# Side-chain swaps in a nanobody against a Culicinae CARD domain-containing protein

The starting design was a 120-residue nanobody (VHH), set against a mostly helical surface of a CARD domain-containing protein from Culicinae. All structures and binding outcomes here were predicted computationally, and none was measured in an assay.

Target sequence: MADEVEEVYALLSRHRLTIIRELDQTNLIQILVKNSVINVEDEEQINSEVELEKRCDQLIEVVAKDGFEKFKQFCYAIETECSQLISDLINDKLSQSNEDSKEDTTALITDDYSMENGRTA

Starting nanobody: QVQLQESGGGLVQAGGSLRLSCAASGSISSFDYMGWYRQAPGKQRELLASISSRGNTNYADSVKDRFTISRDNAKNTVYLQINSLKPEDTAVYYCNSLQFGSSDGFQFYWGQGTQVTVSS

Predicted complex (target, then binder):
Amino acid sequence: MADEVEEVYALLSRHRLTIIRELDQTNLIQILVKNSVINVEDEEQINSEVELEKRCDQLIEVVAKDGFEKFKQFCYAIETECSQLISDLINDKLSQSNEDSKEDTTALITDDYSMENGRTA
Amino acid sequence: QVQLQESGGGLVQAGGSLRLSCAASGSISSFDYMGWYRQAPGKQRELLASISSRGNTNYADSVKDRFTISRDNAKNTVYLQINSLKPEDTAVYYCNSLQFGSSDGFQFYWGQGTQVTVSS
């Protein structure tokens, strides 16, 4: 959905400097291709940019465009070789959750309320 | 209805060890990441360790030689072994979980916390 694309894009953009370092210091793009997070066309698009900052912008766009499912694949692909980036991303989201959920942390609200309409009062 | 409950905290002498447990009311294999954080009074909550649904672990540099995260899917429990404790490790320790939702974004669950106090 468009909202999830914006959320992933914003999250990745907040960690642009870490992504640039990983592009420079690891085989980040190759890792993503190997794990089928991005395809060969995406790889070519990203690598057509000479500047690391522009490669980073392209990578963020490619990962964010398919929303949370692609972002999940991205995280799993990099979790062993780009561990600092994974830590930064997870910590960012959890810090935002803490701010957003200050009213109640006992609410494991994701339990099924019977959205199947199976209950009567 | 997923709830996380920490246990295993307490008072311990410096140099000692504790094993913290985080029991979940549902299957932990459905969470993409589970982790341990701590928060000392007046400080920000800091990530100590995380473990993915695939078993891959990550640690903060400050604790990587002393802390070990592990999981037991059959017991729906994640553990944090904390060794060589120092007074600076005194804090409330929280477990949490993260699941990537298909429609609601990221879903987070936090436990209530367990106090760890390290005396010199």
């Amino acid at each position: 959905m468009a909202d999830e694309v914006e959320e992933v894009y914003a999250l990745l953009s907040r960690h642009r400097l870490t992504i640039i370092r990983e592009l420079d210091q690891t085989n980040l793009i190759q890792i993503l291709v190997k794990n089928s997070v991005i395809n060969v066309e995406d790889e070519e698009q990203i690598n057509s940019e000479v500047e690391l900052e522009k490669r980073c912008d392209q990578l963020i766009e490619v990962v964010a465009k398919d929303g949370f499912e692609k972002f999940k694949q991205f995280c799993y692909a990099i979790e062993t070789e780009c561990s600092q980036l994974i830590s930064d991303l997870i910590n960012d989201k959890l810090s935002q959750s803490n701010e957003d959920s200050k009213e109640d942390t006992t609410a494991l609200i994701t339990d099924d309320y019977s959205m199947e309409n199976g209950r009567t009062a | 209805q997923v709830q996380l409950q920490e246990s295993g905290g307490g008072l311990v002498q410096a140099g000692g060890s504790l094993r913290l447990s985080c029991a979940a009311s549902g299957s932990i294999s459905s969470f993409d990441y589970m982790g341990w954080y701590r928060q000392a009074p007046g400080k920000q909550r800091e990530l100590l360790a995380s473990i993915s649904s695939r078993g891959n672990t990550n640690y903060a540099d400050s604790v990587k030689d002393r802390f070990t995260i592990s999981r037991d899917n059959a017991k729906n429990t994640v553990y944090l072994q904390i060794n060589s404790l120092k007074p600076e490790d005194t804090a409330v320790y929280y477990c949490n979980s993260l699941q990537f939702g298909s429609s609601d974004g990221f879903q987070f669950y936090w436990g209530q916390g367990t106090q760890v106090t390290v005396s010199s």

Residues are numbered sequentially along each chain, not by an antibody scheme.

The binder's CDR1 and CDR2 covered a largely polar patch. D32 formed a salt bridge with target K72, while Y33, S52 and N56 hydrogen-bonded to target E79. In CDR3, L98, F100, F106 and F108 lay on a more hydrophobic surface that included target F68, F71, I90 and L94. Each mutant was built from, and compared with, the best design so far, called the incumbent.

## 1. S52K/F106Q

The model suggested that S52K/F106Q left affinity for the target far lower than before. No reliable pose emerged, so the new contacts were unknown. Binder S52 had hydrogen-bonded to target E79, and F106 had rested against target E7, L11, F68, F71 and K93. Polar glutamine probably replaced that ring poorly, although the long lysine could also have been responsible.

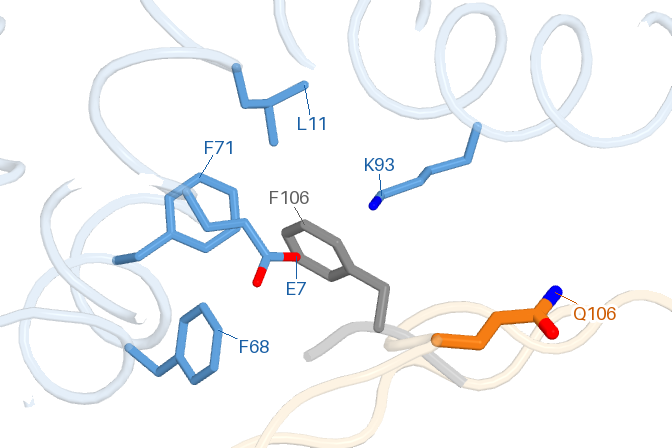
F106Q beside target L11, F68, F71 and K93, with the old side chain gray, the new one orange and target residues blue. Each close-up shows one of several predicted models, with close polar atoms joined by dashes; some don't hold up in repeat predictions, and the text doesn't count them.

## 2. L98M/G105A

When introduced into this binder, L98M/G105A had essentially no effect on predicted binding. M98 lost the leucine's contact with target I90. A105 packed against target F68 and F71 and made a backbone hydrogen bond to E7, but binder D104 now lay near the like charge of that glutamate. Gains and losses may have cancelled, and neither swap was kept.

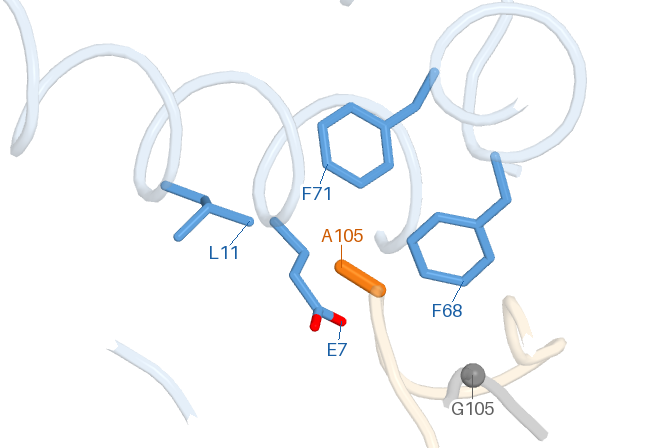
G105A near target E7, F68 and F71, with the old binder laid onto the new pose.

## 3. Y33V/G101V/F106I

With Y33V/G101V/F106I, the modelled binder held the target much less firmly. It could not be placed with confidence. The swaps removed the Y33 ring from target Y76 and I90, along with its hydrogen bond to E79, and took the F106 ring off its hydrophobic patch. They also added bulk where G101 had grazed target F68. Any of these could have mattered.

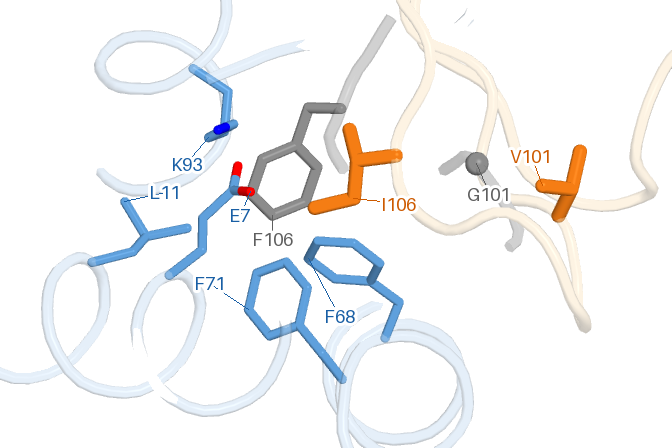
F106I and G101V near target L11, F68, F71 and K93.

## 4. L98V/F106Y

Predicted affinity was far higher after L98V/F106Y. Y106 kept ring contacts with target L11, F68 and K93 and added a hydrogen bond to D92, while the shorter V98 only brushed target I90. The pose shifted, letting binder Y37 hydrogen-bond to target N91 and binder N58 reach target S83. Either swap could have driven the gain, and this mutant became the incumbent.

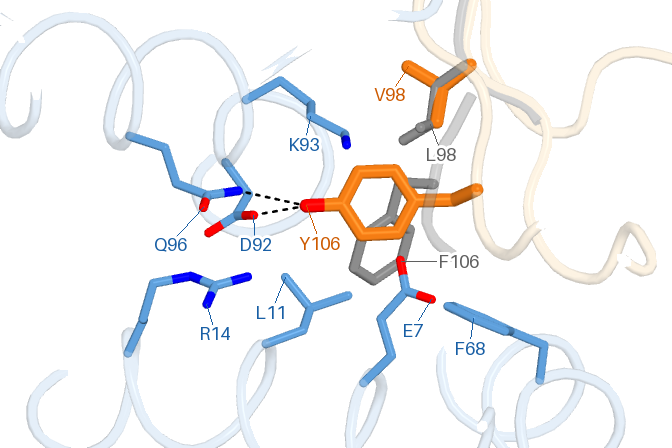
F106Y and L98V with target L11, F68, D92 and K93, the old binder laid onto the new pose.

## 5. D32M/Q107N

D32M/Q107N severely impaired computed binding. Binder D32 had touched target K72 and hydrogen-bonded to Y76, whereas M32 found no stable partner. Position 107 made no lasting contact before or after. The pose moved, and binder Y33 left target Y76. Loss of the aspartate was the likelier cause, though it was not tested alone.

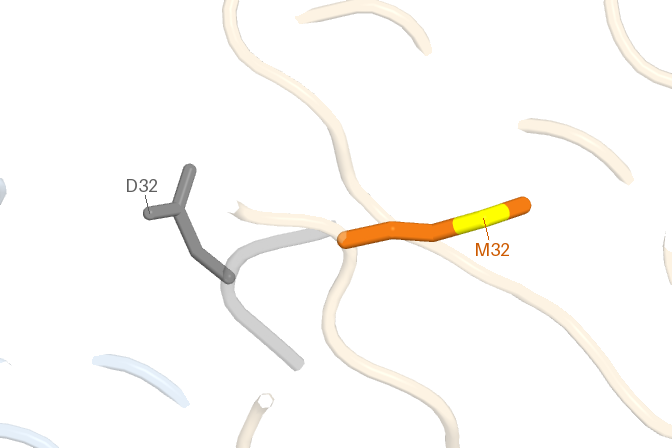
D32M, with the old binder laid onto the new pose and no target residue close enough to draw.

## 6. S50I/Y106F

With S50I/Y106F, the binder was predicted to hold the target far less firmly. I50 packed against target I90, which the serine had only skimmed, and F106 gave up the hydrogen bond to target D92. In the shifted pose, binder L47 lost target I90, and binder F100 lost target F68 and its backbone bond to K72. The added CDR2 bulk may have displaced these neighbours.

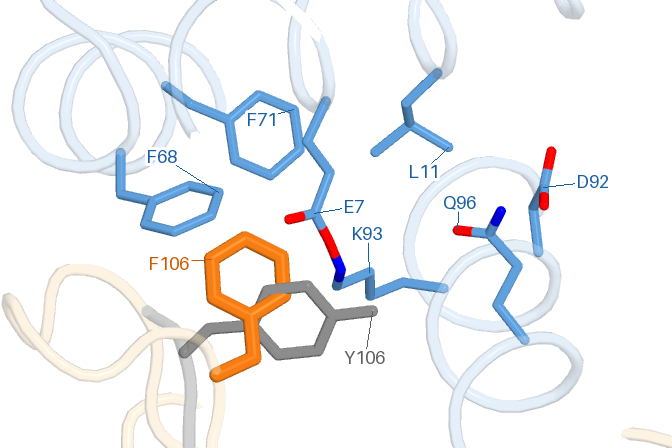
Y106F among target L11, F68, F71, D92 and K93.

## 7. R54Y/Y106E/F108E

The model put affinity far lower after R54Y/Y106E/F108E. Y54 still touched target Y76 but lacked the arginine's hydrogen bond to its backbone. E106 lost the tyrosine's contacts, while E108 moved from target K93 to L94 and hydrogen-bonded to S97. Two carboxylates in place of rings probably suited this partly hydrophobic face of an acidic target poorly.

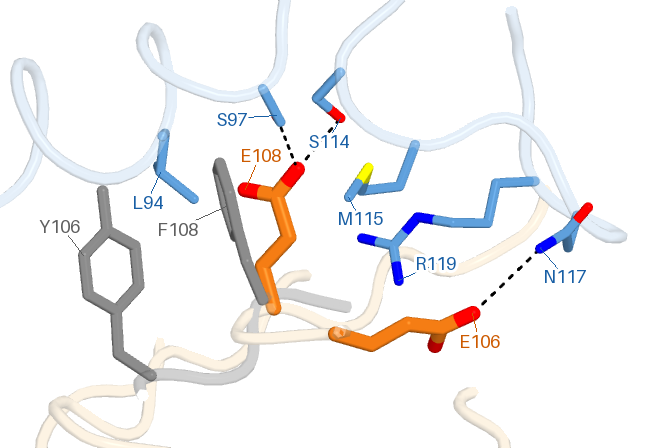
Y106E and F108E with target L94, S97, N117 and R119, the old binder laid onto the new pose.

## 8. M34Q/N58L/Y106F

In this binder, M34Q/N58L/Y106F improved predicted binding. Position 34 had no persistent target contact in either form. L58 reached hydrophobic target I86, where the asparagine had touched S83, and F106 settled against target E7, V8, L11, F68 and F71 as the pose adjusted. This mutant became the incumbent.

Y106F had also appeared in mutant 6, so the opposite outcomes pointed to its companion swaps. The hydrogen bond to target D92 was evidently dispensable.

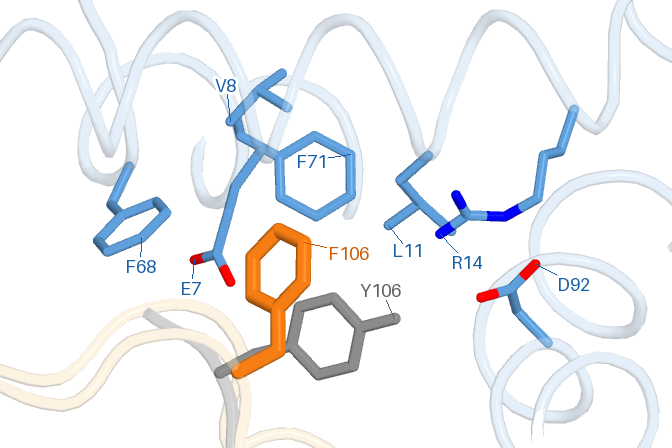
Y106F among target E7, V8, L11, F68 and F71.

## 9. N56D/F100Q/G105N

With N56D/F100Q/G105N, the modelled hold on the target was much weaker. No dependable pose was obtained. Binder N56 had hydrogen-bonded to target E79, which an aspartate would be expected to repel. F100 had packed against target F71, C75, L89 and I90, a poor environment for glutamine. The part played by N105 was unclear.

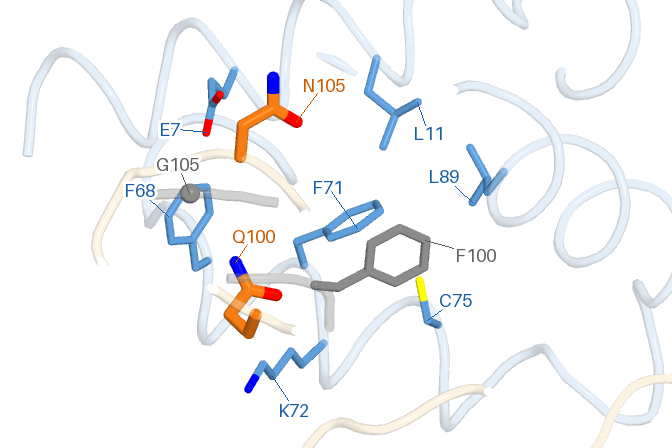
F100Q and G105N near target F68, F71, C75 and L89, with the mutant laid onto the earlier pose.

## 10. S52L/F108Y

The model suggested that S52L/F108Y left affinity higher than before. The binder adopted a different pose, in which L52 traded the serine's hydrogen bond to target E79 for packing against E79, S83 and I86. Y108 moved from target I90 and K93 to L94, S97, N117 and G118, making a backbone-to-backbone hydrogen bond with G118. Broader packing and engagement of the target's C-terminal tail may both have helped. This mutant became the incumbent.

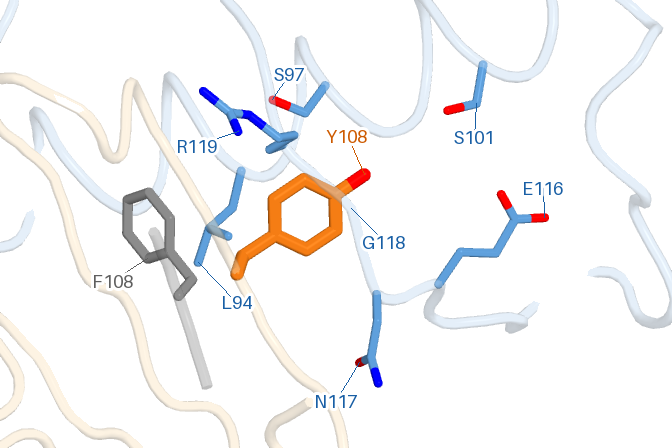
F108Y beside target L94, S97, N117 and G118.

## 11. S50G/G101E

S50G/G101E impaired binding in the model. G50 lost the serine's hydrogen bond to target S87, while E101 only grazed target F68 and K72 and formed no salt bridge. As the pose shifted, binder D32 lost its own salt bridge with target K72 and approached the like-charged E79. The mutant thus appeared to give up polar contacts for little return.

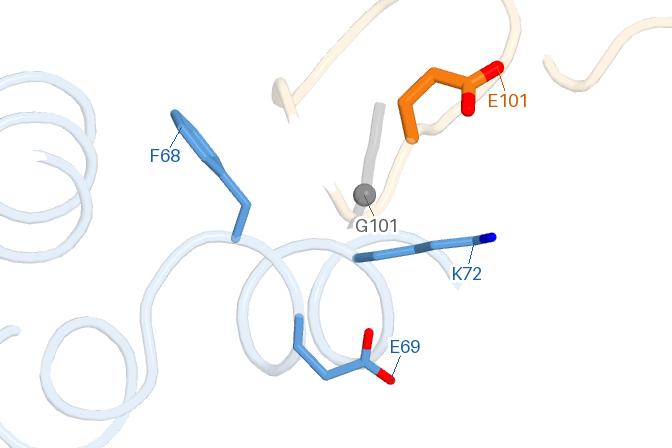
G101E near target F68, E69 and K72.

## 12. Y33F/L58I/F106P

With Y33F/L58I/F106P, the binder was computed to hold the target less firmly. F33 kept its packing on target S87 and I90 but lost the hydrogen bond to N91. I58 retained the leucine's contacts and added target S87. P106 kept only target F68, losing K93, L94 and a backbone bond with T120. Proline lacks both an aromatic ring and a backbone NH, which may explain those losses.

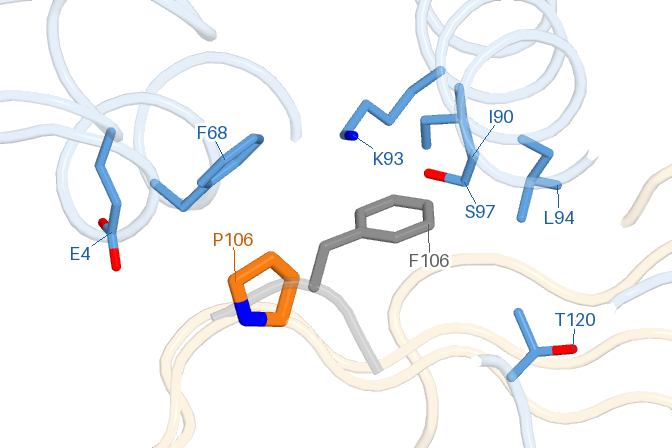
F106P with target F68, K93, L94 and T120.

## 13. S53Q/Y108H/Y109F

Predicted affinity was far lower after S53Q/Y108H/Y109F. Q53 preserved the serine's contacts with target Y76 and E79. H108, however, lost all the tyrosine's contacts and merely brushed target I90, while F109 no longer touched target N117. Release of the tail was a plausible cause, although the salt bridge from binder D32 to target K72 also broke.

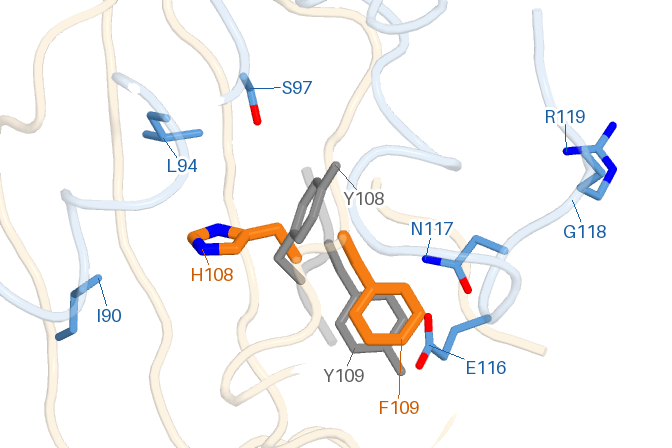
Y108H and Y109F with target I90, L94, S97, N117 and G118.

## 14. D32N/L52S/Y108F

When introduced together, D32N/L52S/Y108F greatly impaired predicted binding. Neutral N32 lost the salt bridge with target K72 and lay against Y76. S52 made only glancing contact with target E79 and T80, and F108 left the tail for target I90, K93 and L94. The mutant undid both swaps of mutant 10 and removed a charge pair, so no single cause could be assigned.

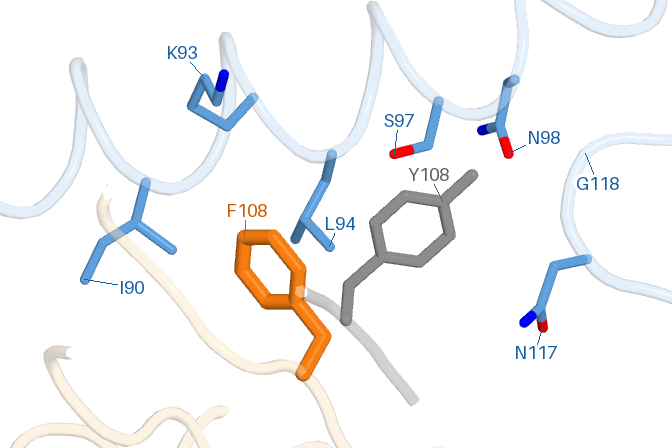
Y108F with target I90, K93, L94, N117 and G118.

## 15. R54K/F100Y/Y109F

With R54K/F100Y/Y109F, the modelled binder held the target less firmly. K54 kept the arginine's hydrogen bonds but not its packing on target Y76 and E79. Y100 hydrogen-bonded to target E79 and left F68 and F71, suggesting that its hydroxyl drew the ring toward polar surface. F109 again lost target N117, and the salt bridge from binder D32 to target K72 disappeared.

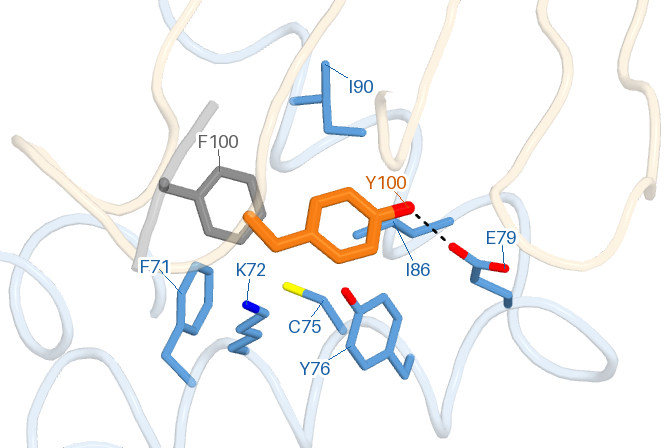
F100Y among target F71, K72, C75, Y76 and E79.

## Final design and target preferences

Mutant 10 was the best design overall, with a confidently modelled interface and far better predicted binding than the start. It carried M34Q, S52L, N58L, L98V and F108Y, with position 106 back at phenylalanine.

Final nanobody: QVQLQESGGGLVQAGGSLRLSCAASGSISSFDYQGWYRQAPGKQRELLASILSRGNTLYADSVKDRFTISRDNAKNTVYLQINSLKPEDTAVYYCNSVQFGSSDGFQYYWGQGTQVTVSS

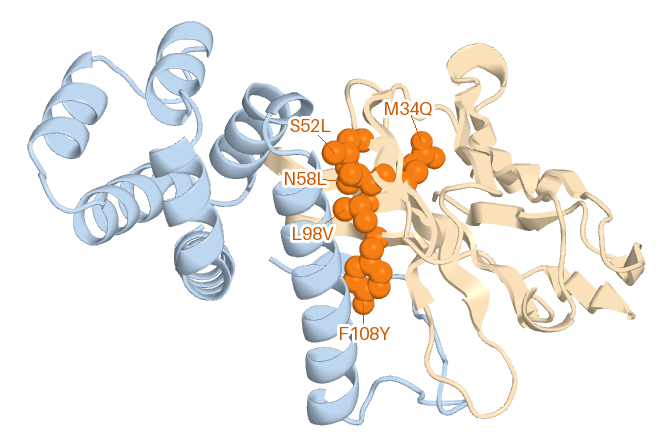
The final complex, with the target pale blue, the binder pale orange and side chains that differ from the start as orange spheres.

Because swaps were always combined, preferences at single positions remained inferences. The predictions favored an aromatic CDR3, with phenylalanine at 100 against target F68, F71, C75 and I90, and phenylalanine or tyrosine at 106 beside target F68. Tyrosines at 108 and 109 engaged the target's tail, while valine sufficed at 98.

In CDR1 and CDR2, the predictions favored leucines at 52 and 58 along the target helix from E79 to I86, surrounded by polar partners. Binder D32 paired with target K72, Y33 with N91, S50 with S87, R54 with Y76 and N56 with E79.

They disfavored mutants that replaced CDR3 rings with polar, acidic or non-aromatic side chains, removed the charge at 32, exchanged the serine at 50 or added a side chain at 101.